# Designing a minibinder for P53 and DNA damage-regulated protein 1

The target is P53 and DNA damage-regulated protein 1 from Apocrita.

Target sequence: MTTMDEHKEMLNYLSKIEEKGVEILTDRQEVVALDKRRNDDRVGMRALQKQKGDKTWITVGPLLLKMNSKAAEDLLKEDQKQCDIEINKIRSDLKVKVNELRDMEHNPPVPGLMLKPMSQQEMAAMNQVLGKSL

Starting binder: SDLDEDFDYIEDLEALPVLPISEVLEIVRELMEGADAVVIPALLVDGKLYLNIIRIKDGKEIHVPVRLKRIPPPRVVIVNQ

This is the structural model for those sequences.
């Protein structure tokens, strides 16, 4: 194995570490967003329960709709349920990904490799998420 | 209710065009030009969200009923009336 081969192997290893770290941070950000969405659903449900009218105004993204209050409540209940399902799925997958990253960090291709702190990987993933959103 | 009346003339809701939010927004933007109002009654049936995009101009109405392909995050709006 030549020095160039060792360099390429190290670069591939570091790239895979970075990719896994980005996946983990992106998943954490998605859980935070889903949790906020679920909480907004709960606030909306409370507002609907305090209303006594048959109809309500509701937004679905940028659209302003006029709906029967019962239909709006059913919409919020279903959205809350889907948020719960997705959060649980992502958290289960996240446990696996964190273990995989930990295993990768303990099996470097060259002895004595020092890996970047987790916080730098978190910052890189956040920057990539912001760029993709824009 | 008034919302049921906005959909009663539609023979088959399942036959309505299924559009993504981006196309619905384009329709709304076009209908708003020169309009007195645009109102969007909505109906939820079996988890499917149906919209009737209604343009009002000089007492005349144009109806564009569609199904929304995916439901973005819903939020209740408090309207002071």
């Amino acid at each position: 194995m030549t020095t160039m081969d060792e360099h390429k192997e190290m670069l591939n290893y570091l790239s895979k570490i970075e990719e896994k770290g980005v996946e983990i941070l992106t998943d954490r950000q998605e859980v935070v967003a889903l949790d906020k969405r679920r909480n907004d659903d709960r606030v909306g449900m409370r507002a609907l329960q305090k209303q006594k009218g048959d109809k309500t105004w509701i937004t679905v993204g940028p659209l302003l709709l006029k709906m029967n209050s019962k239909a709006a409540e059913d919409l919020l209940k279903e959205d809350q349920k889907q948020c719960d399902i997705e959060i649980n799925k992502i958290r289960s997958d996240l446990k696996v990904k964190v273990n995989e990253l930990r295993d990768m960090e303990h099996n470097p291709p060259v002895p004595g490799l020092m890996l970047k702190p987790m916080s730098q990987q978190e910052m890189a993933a956040m920057n990539q998420v912001l760029g993709k959103s824009l | 209710s008034d919302l049921d009346e906005d959909f009663d003339y539609i023979e088959d809701l399942e036959a309505l065009p299924v559009l993504p939010i981006s196309e619905v927004l384009e329709i709304v933007r076009e209908l708003m030009e020169g309009a007195d109002a645009v109102v969007i009654p909505a109906l939820l049936v079996d988890g499917k969200l149906y919209l009737n995009i209604i343009r009002i101009k000089d007492g005349k109405e144009i109806h564009v009923p569609v199904r929304l392909k995916r439901i973005p995050p819903p939020r209740v709006v408090i309207v002071n009336q």

Nothing here is measured: all structures and effects on binding are computed predictions.

## The proline-rich segment and central strands

Suppose the starting binder carried P73F+P74W+R75L. P73 touches target R37, P74 sits against target I58, L75, L76 and D79, and R75 forms a salt bridge with target D40. Would it become a poorer binder?

Yes, a far poorer one, by prediction, with no reliable pose. Bulky rings may not fit where the prolines sit, and leucine cannot form the salt bridge.

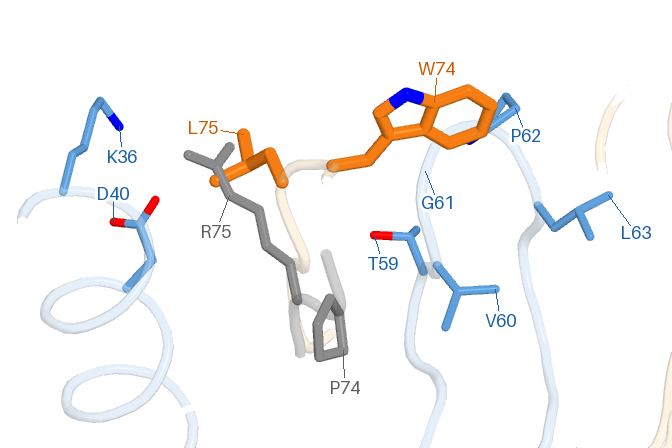
P74W and R75L laid onto the earlier pose near target D40 and T59, with old side chains gray, new ones orange and target residues blue. Here and below, any dashes link polar atoms that lie close in one sampled model; the text counts only contacts that most of the models share.

Would I regret ordering P73I+P74E, which replaces the same prolines beside target R37, L75 and L76?

Probably; predicted binding gets worse. The pose shifts: I73 reaches target L75 and D79, E74 only grazes target R37, and binder R75 loses its salt bridge. Glutamate likely suits P74's largely hydrophobic site poorly.

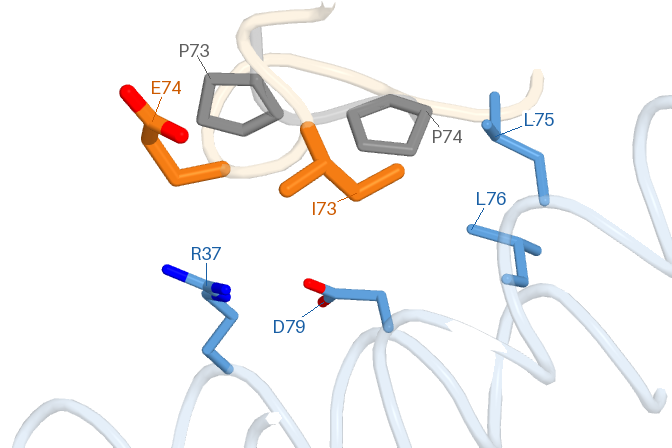
P73I and P74E near target R37, L75 and D79, with the old binder laid onto the new pose.

Binder A42 rests on target L65 and M67, and L49 on target V60 and M67. Does A42Y+L49Y make the binder stick better?

No, predicted binding is much worse, and no convincing pose emerges. The tyrosines may overcrowd this hydrophobic patch.

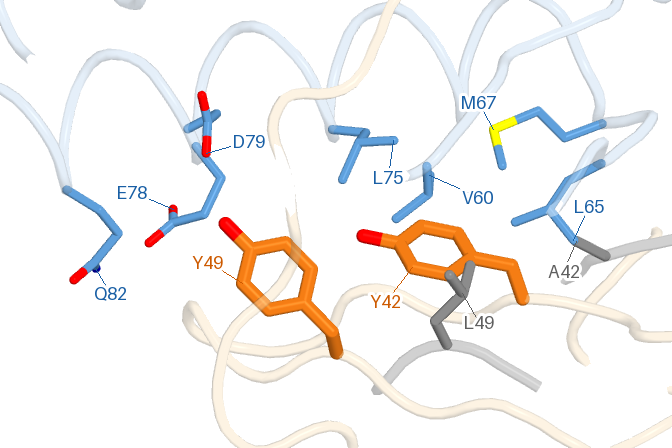
A42Y and L49Y near target V60, L65 and M67.

## The loops and neighbouring helices

Binder I40 touches target L65 and makes a backbone hydrogen bond with target K66, while V79 touches target W57. Is I40P+V79A stronger or weaker than the best design so far?

Stronger, by prediction, and both replacements carry forward. P40 keeps the L65 contact but not the hydrogen bond, and A79 has no lasting contact. Elsewhere, binder D4 and I71 gain hydrogen bonds to target N68 and R37. Proline may stiffen the loop helpfully, though neither replacement is tested alone.

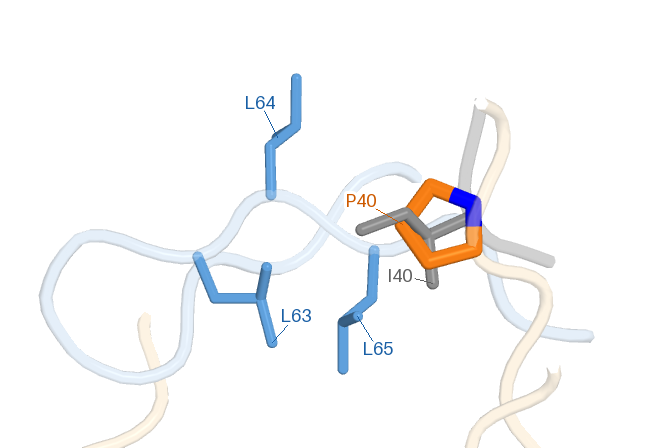
I40P beside target L63, L64 and L65.

Binder L68 grazes target V60, I71 contacts target R37 and L75, and P74 lies against target L75 and L76. How does L68Y+I71V+P74N affect the bound state?

It is predicted to be greatly destabilised, leaving no dependable pose. Shortening I71 and making position 74 polar could both weaken hydrophobic packing.

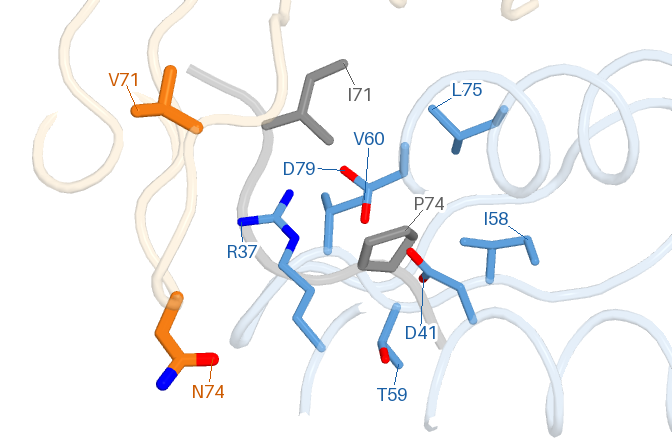
I71V and P74N laid onto the earlier pose near target R37, V60 and L75.

Binder I21 covers target P62 and L63, and P40 touches target L65. Does binding get worse or better with I21V+P40W?

Worse, the prediction says. V21 keeps its partners, but W40 trades L65 for a hydrogen bond to target L64's backbone, and binder L3 loses contacts. Tryptophan may be too bulky for this loop.

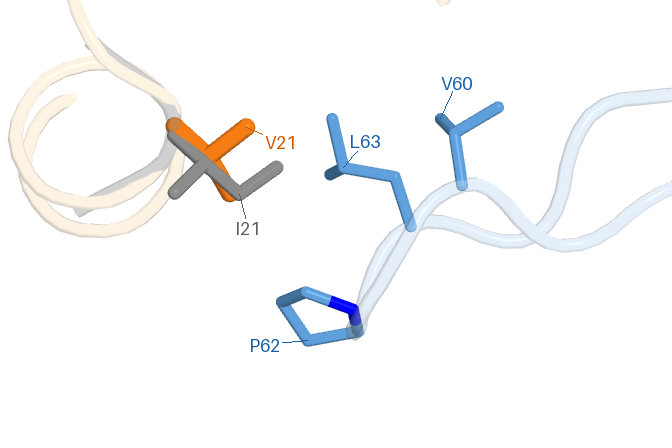
I21V beside target P62 and L63.

Suppose L25E+P73T were present, where L25 touches target P62 and L63, and P73 touches target R37. Would the binder be poorer?

Yes, it is predicted to be. E25 retains only P62, while T73 still meets R37. Lost hydrophobic contact or lost proline rigidity could be responsible.

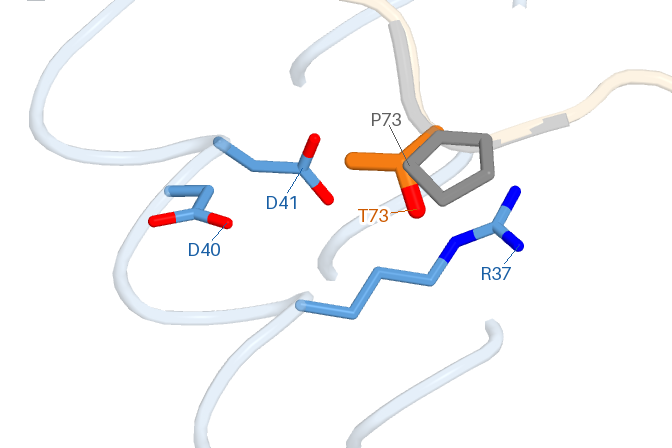
P73T near target R37, D40 and D41.

Binder L3 lies against target K55, K66, M67 and N68, L44 meets target D74 and L75, and A79 has no regular partner. Would I regret ordering L3V+L44F+A79V?

No, predicted binding improves, and this becomes the best design so far. V3 gives up K55 and the restored V79 makes no lasting contact, but F44 additionally reaches target E78. Its ring plausibly covers more of the target helix, though the credit cannot be separated.

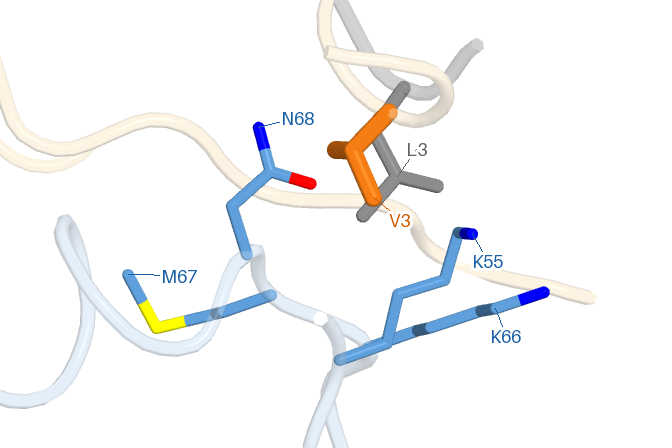
L3V among target K55, K66, M67 and N68.

## The strand pairing and its flanks

Binder I71 contacts target R37 and L75, and V77 pairs its backbone with target W57. Does I71A+V77M make the binder stick better?

No, predicted binding is far worse. M77 keeps the pairing and adds target L64, but A71 merely brushes target R37 and V60. Losing isoleucine's bulk against L75 is the likelier cause.

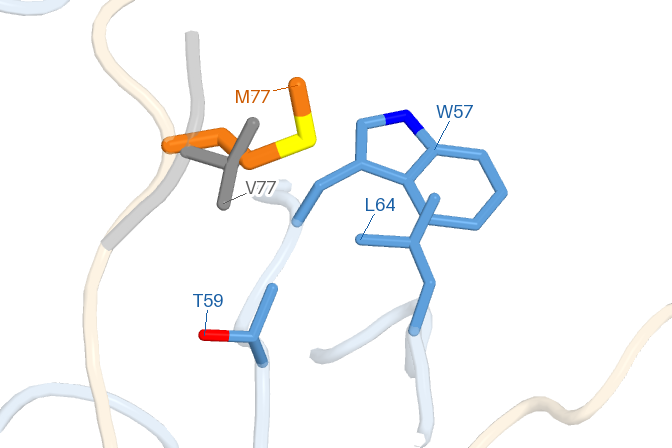
V77M near target W57, T59 and L64.

Binder F44 covers target D74, L75 and E78, and R75 forms the salt bridge with target D40. Is F44V+R75K stronger or weaker than the best design so far?

Weaker, as modelled. V44 meets target M67 and A71 instead. K75 keeps the backbone pairing with target T59 but loses D40, suggesting that positive charge alone cannot replace arginine's reach and shape.

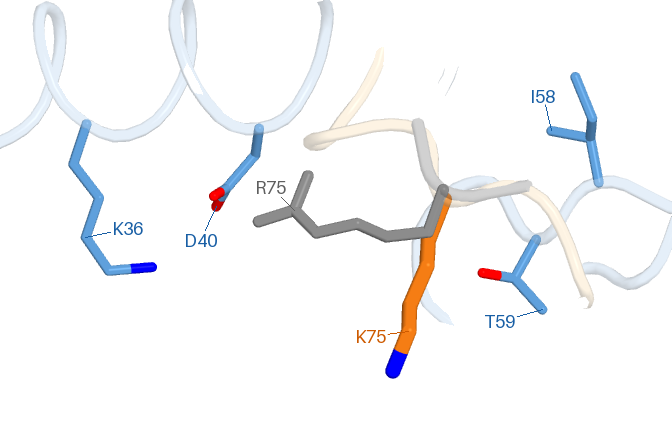
R75K near target K36, D40 and T59.

Binder D2 forms a salt bridge with target K55, L25 touches target P62 and L63, and L43 grazes target M67. What does D2H+L25K+L43F do to the bound state?

It is predicted to be destabilised. H2 loses the salt bridge, K25 keeps only P62, and F43 gains nothing. Binder S1 and V3 also lose contacts, so a loosened N-terminus may contribute.

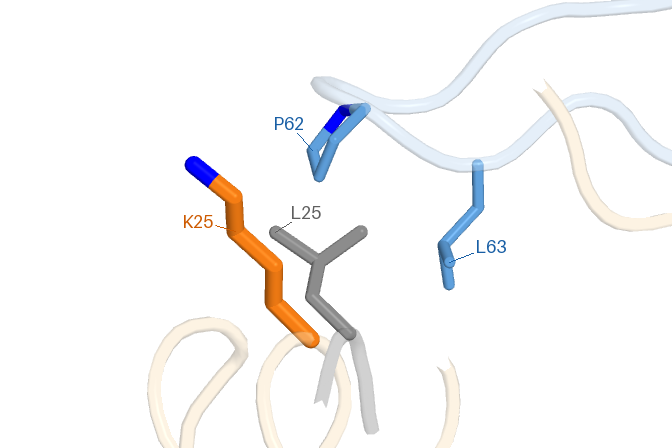
L25K beside target P62 and L63.

Binder V24 and L68 only brush target L63 and V60, respectively. Does binding get worse or better with V24F+L68Q?

Much worse, by prediction, with no trustworthy pose. Such slight contacts do not explain this; the binder's own packing may suffer.

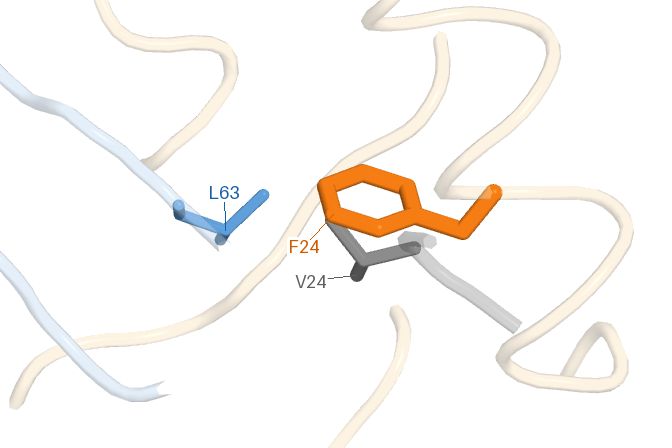
V24F beside target L63.

Suppose D2L+V77I were present, replacing the partners of target K55 and W57. Would the binder be poorer?

No, it is predicted to be about as good, and the best design so far stands. L2 loses the salt bridge, while I77 keeps W57 and adds target T59. Binder V39 also gains contacts, so gains and losses may cancel.

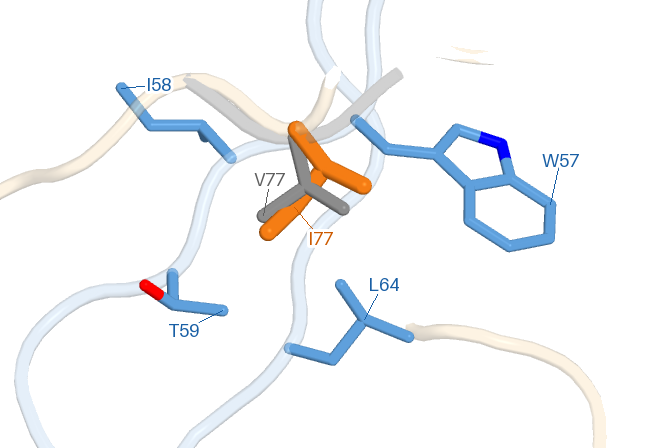
V77I near target W57 and T59.

## The central strands and adjoining target helix

Binder F44 lies on target D74, L75 and E78, and L68 grazes target V60. Would I regret ordering F44Y+L68P?

Probably; predicted binding falls sharply, and no reliable pose remains. Proline could break the binder strand at 68, or tyrosine's hydroxyl may fit poorly.

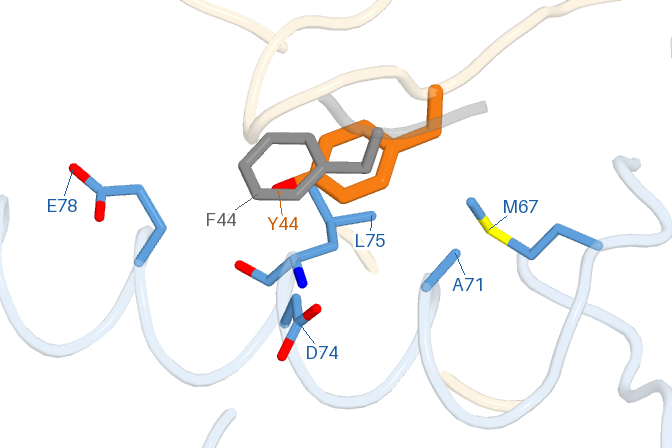
F44Y near target D74, L75 and E78.

Binder G47 has no regular target contact, P74 sits against target L75 and L76, and R75 pairs with target D40. Does G47Y+P74E+R75N make the binder stick better?

No, predicted binding is far worse, again without a credible pose. Asparagine cannot form the salt bridge, and glutamate near target D79 may be repelled.

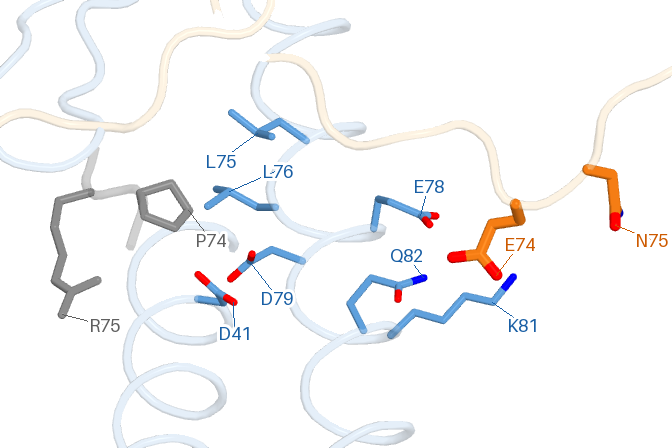
P74E and R75N laid onto the earlier pose near target L75, L76 and D79.

Binder L25 touches target P62 and L63, while A42 rests on target L65 and M67 and pairs its backbone with target K66. Is L25E+A42G stronger or weaker than the best design so far?

Stronger, by prediction, and both replacements stay. E25 retains P62, G42 keeps only the backbone bond, and binder V39 gains target L64 and L65. Glycine may let the chains settle closer. L25E also appeared in a poorer design, so its own contribution is uncertain.

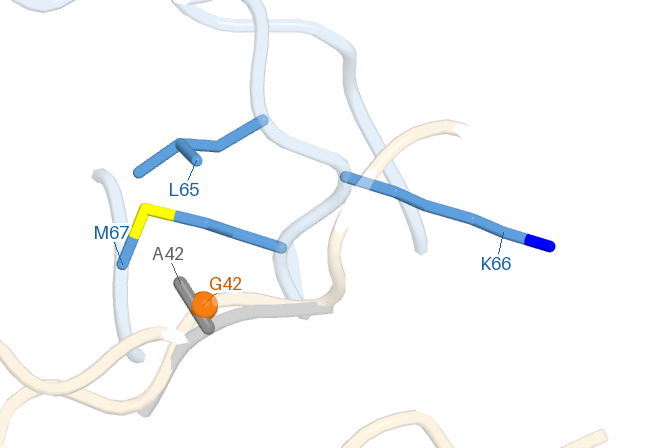
A42G beside target L65, K66 and M67.

## What the target wants

The best design overall carries L3V+L25E+I40P+A42G+L44F and is predicted to bind far better than the start.

Final binder: SDVDEDFDYIEDLEALPVLPISEVEEIVRELMEGADAVVPPGLFVDGKLYLNIIRIKDGKEIHVPVRLKRIPPPRVVIVNQ

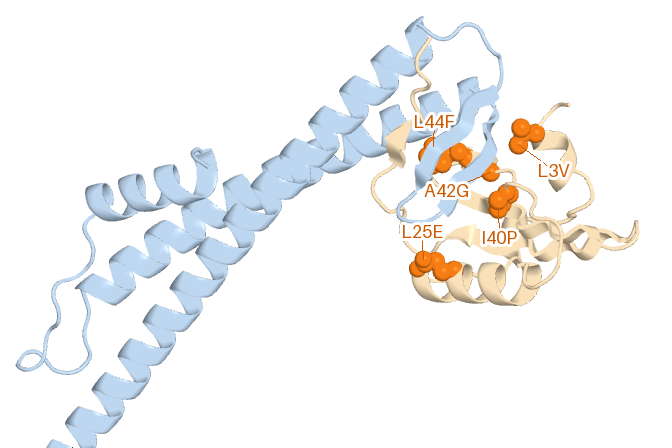
The final complex, with the target pale blue, the binder pale orange and changed side chains as orange spheres.

The predictions favor backbone pairing from binder 40 and 42 to target K66, and from binder 75 and 77 to target T59 and W57. Around it, they favor hydrophobic side chains: binder V39, P40, L49 and L51 around target L65, I21 and V24 on target L63, and F44, I71 and P74 on target L75. Position 42 does best small, 77 appears to accept valine or isoleucine, and arginine at 75 supplies the salt bridge to target D40.

They disfavor bulky aromatics at binder 40, 42 and 49, shortening I71, and replacing L68, P73, P74 or R75. Because every design combines replacements, these preferences for individual positions remain inferences.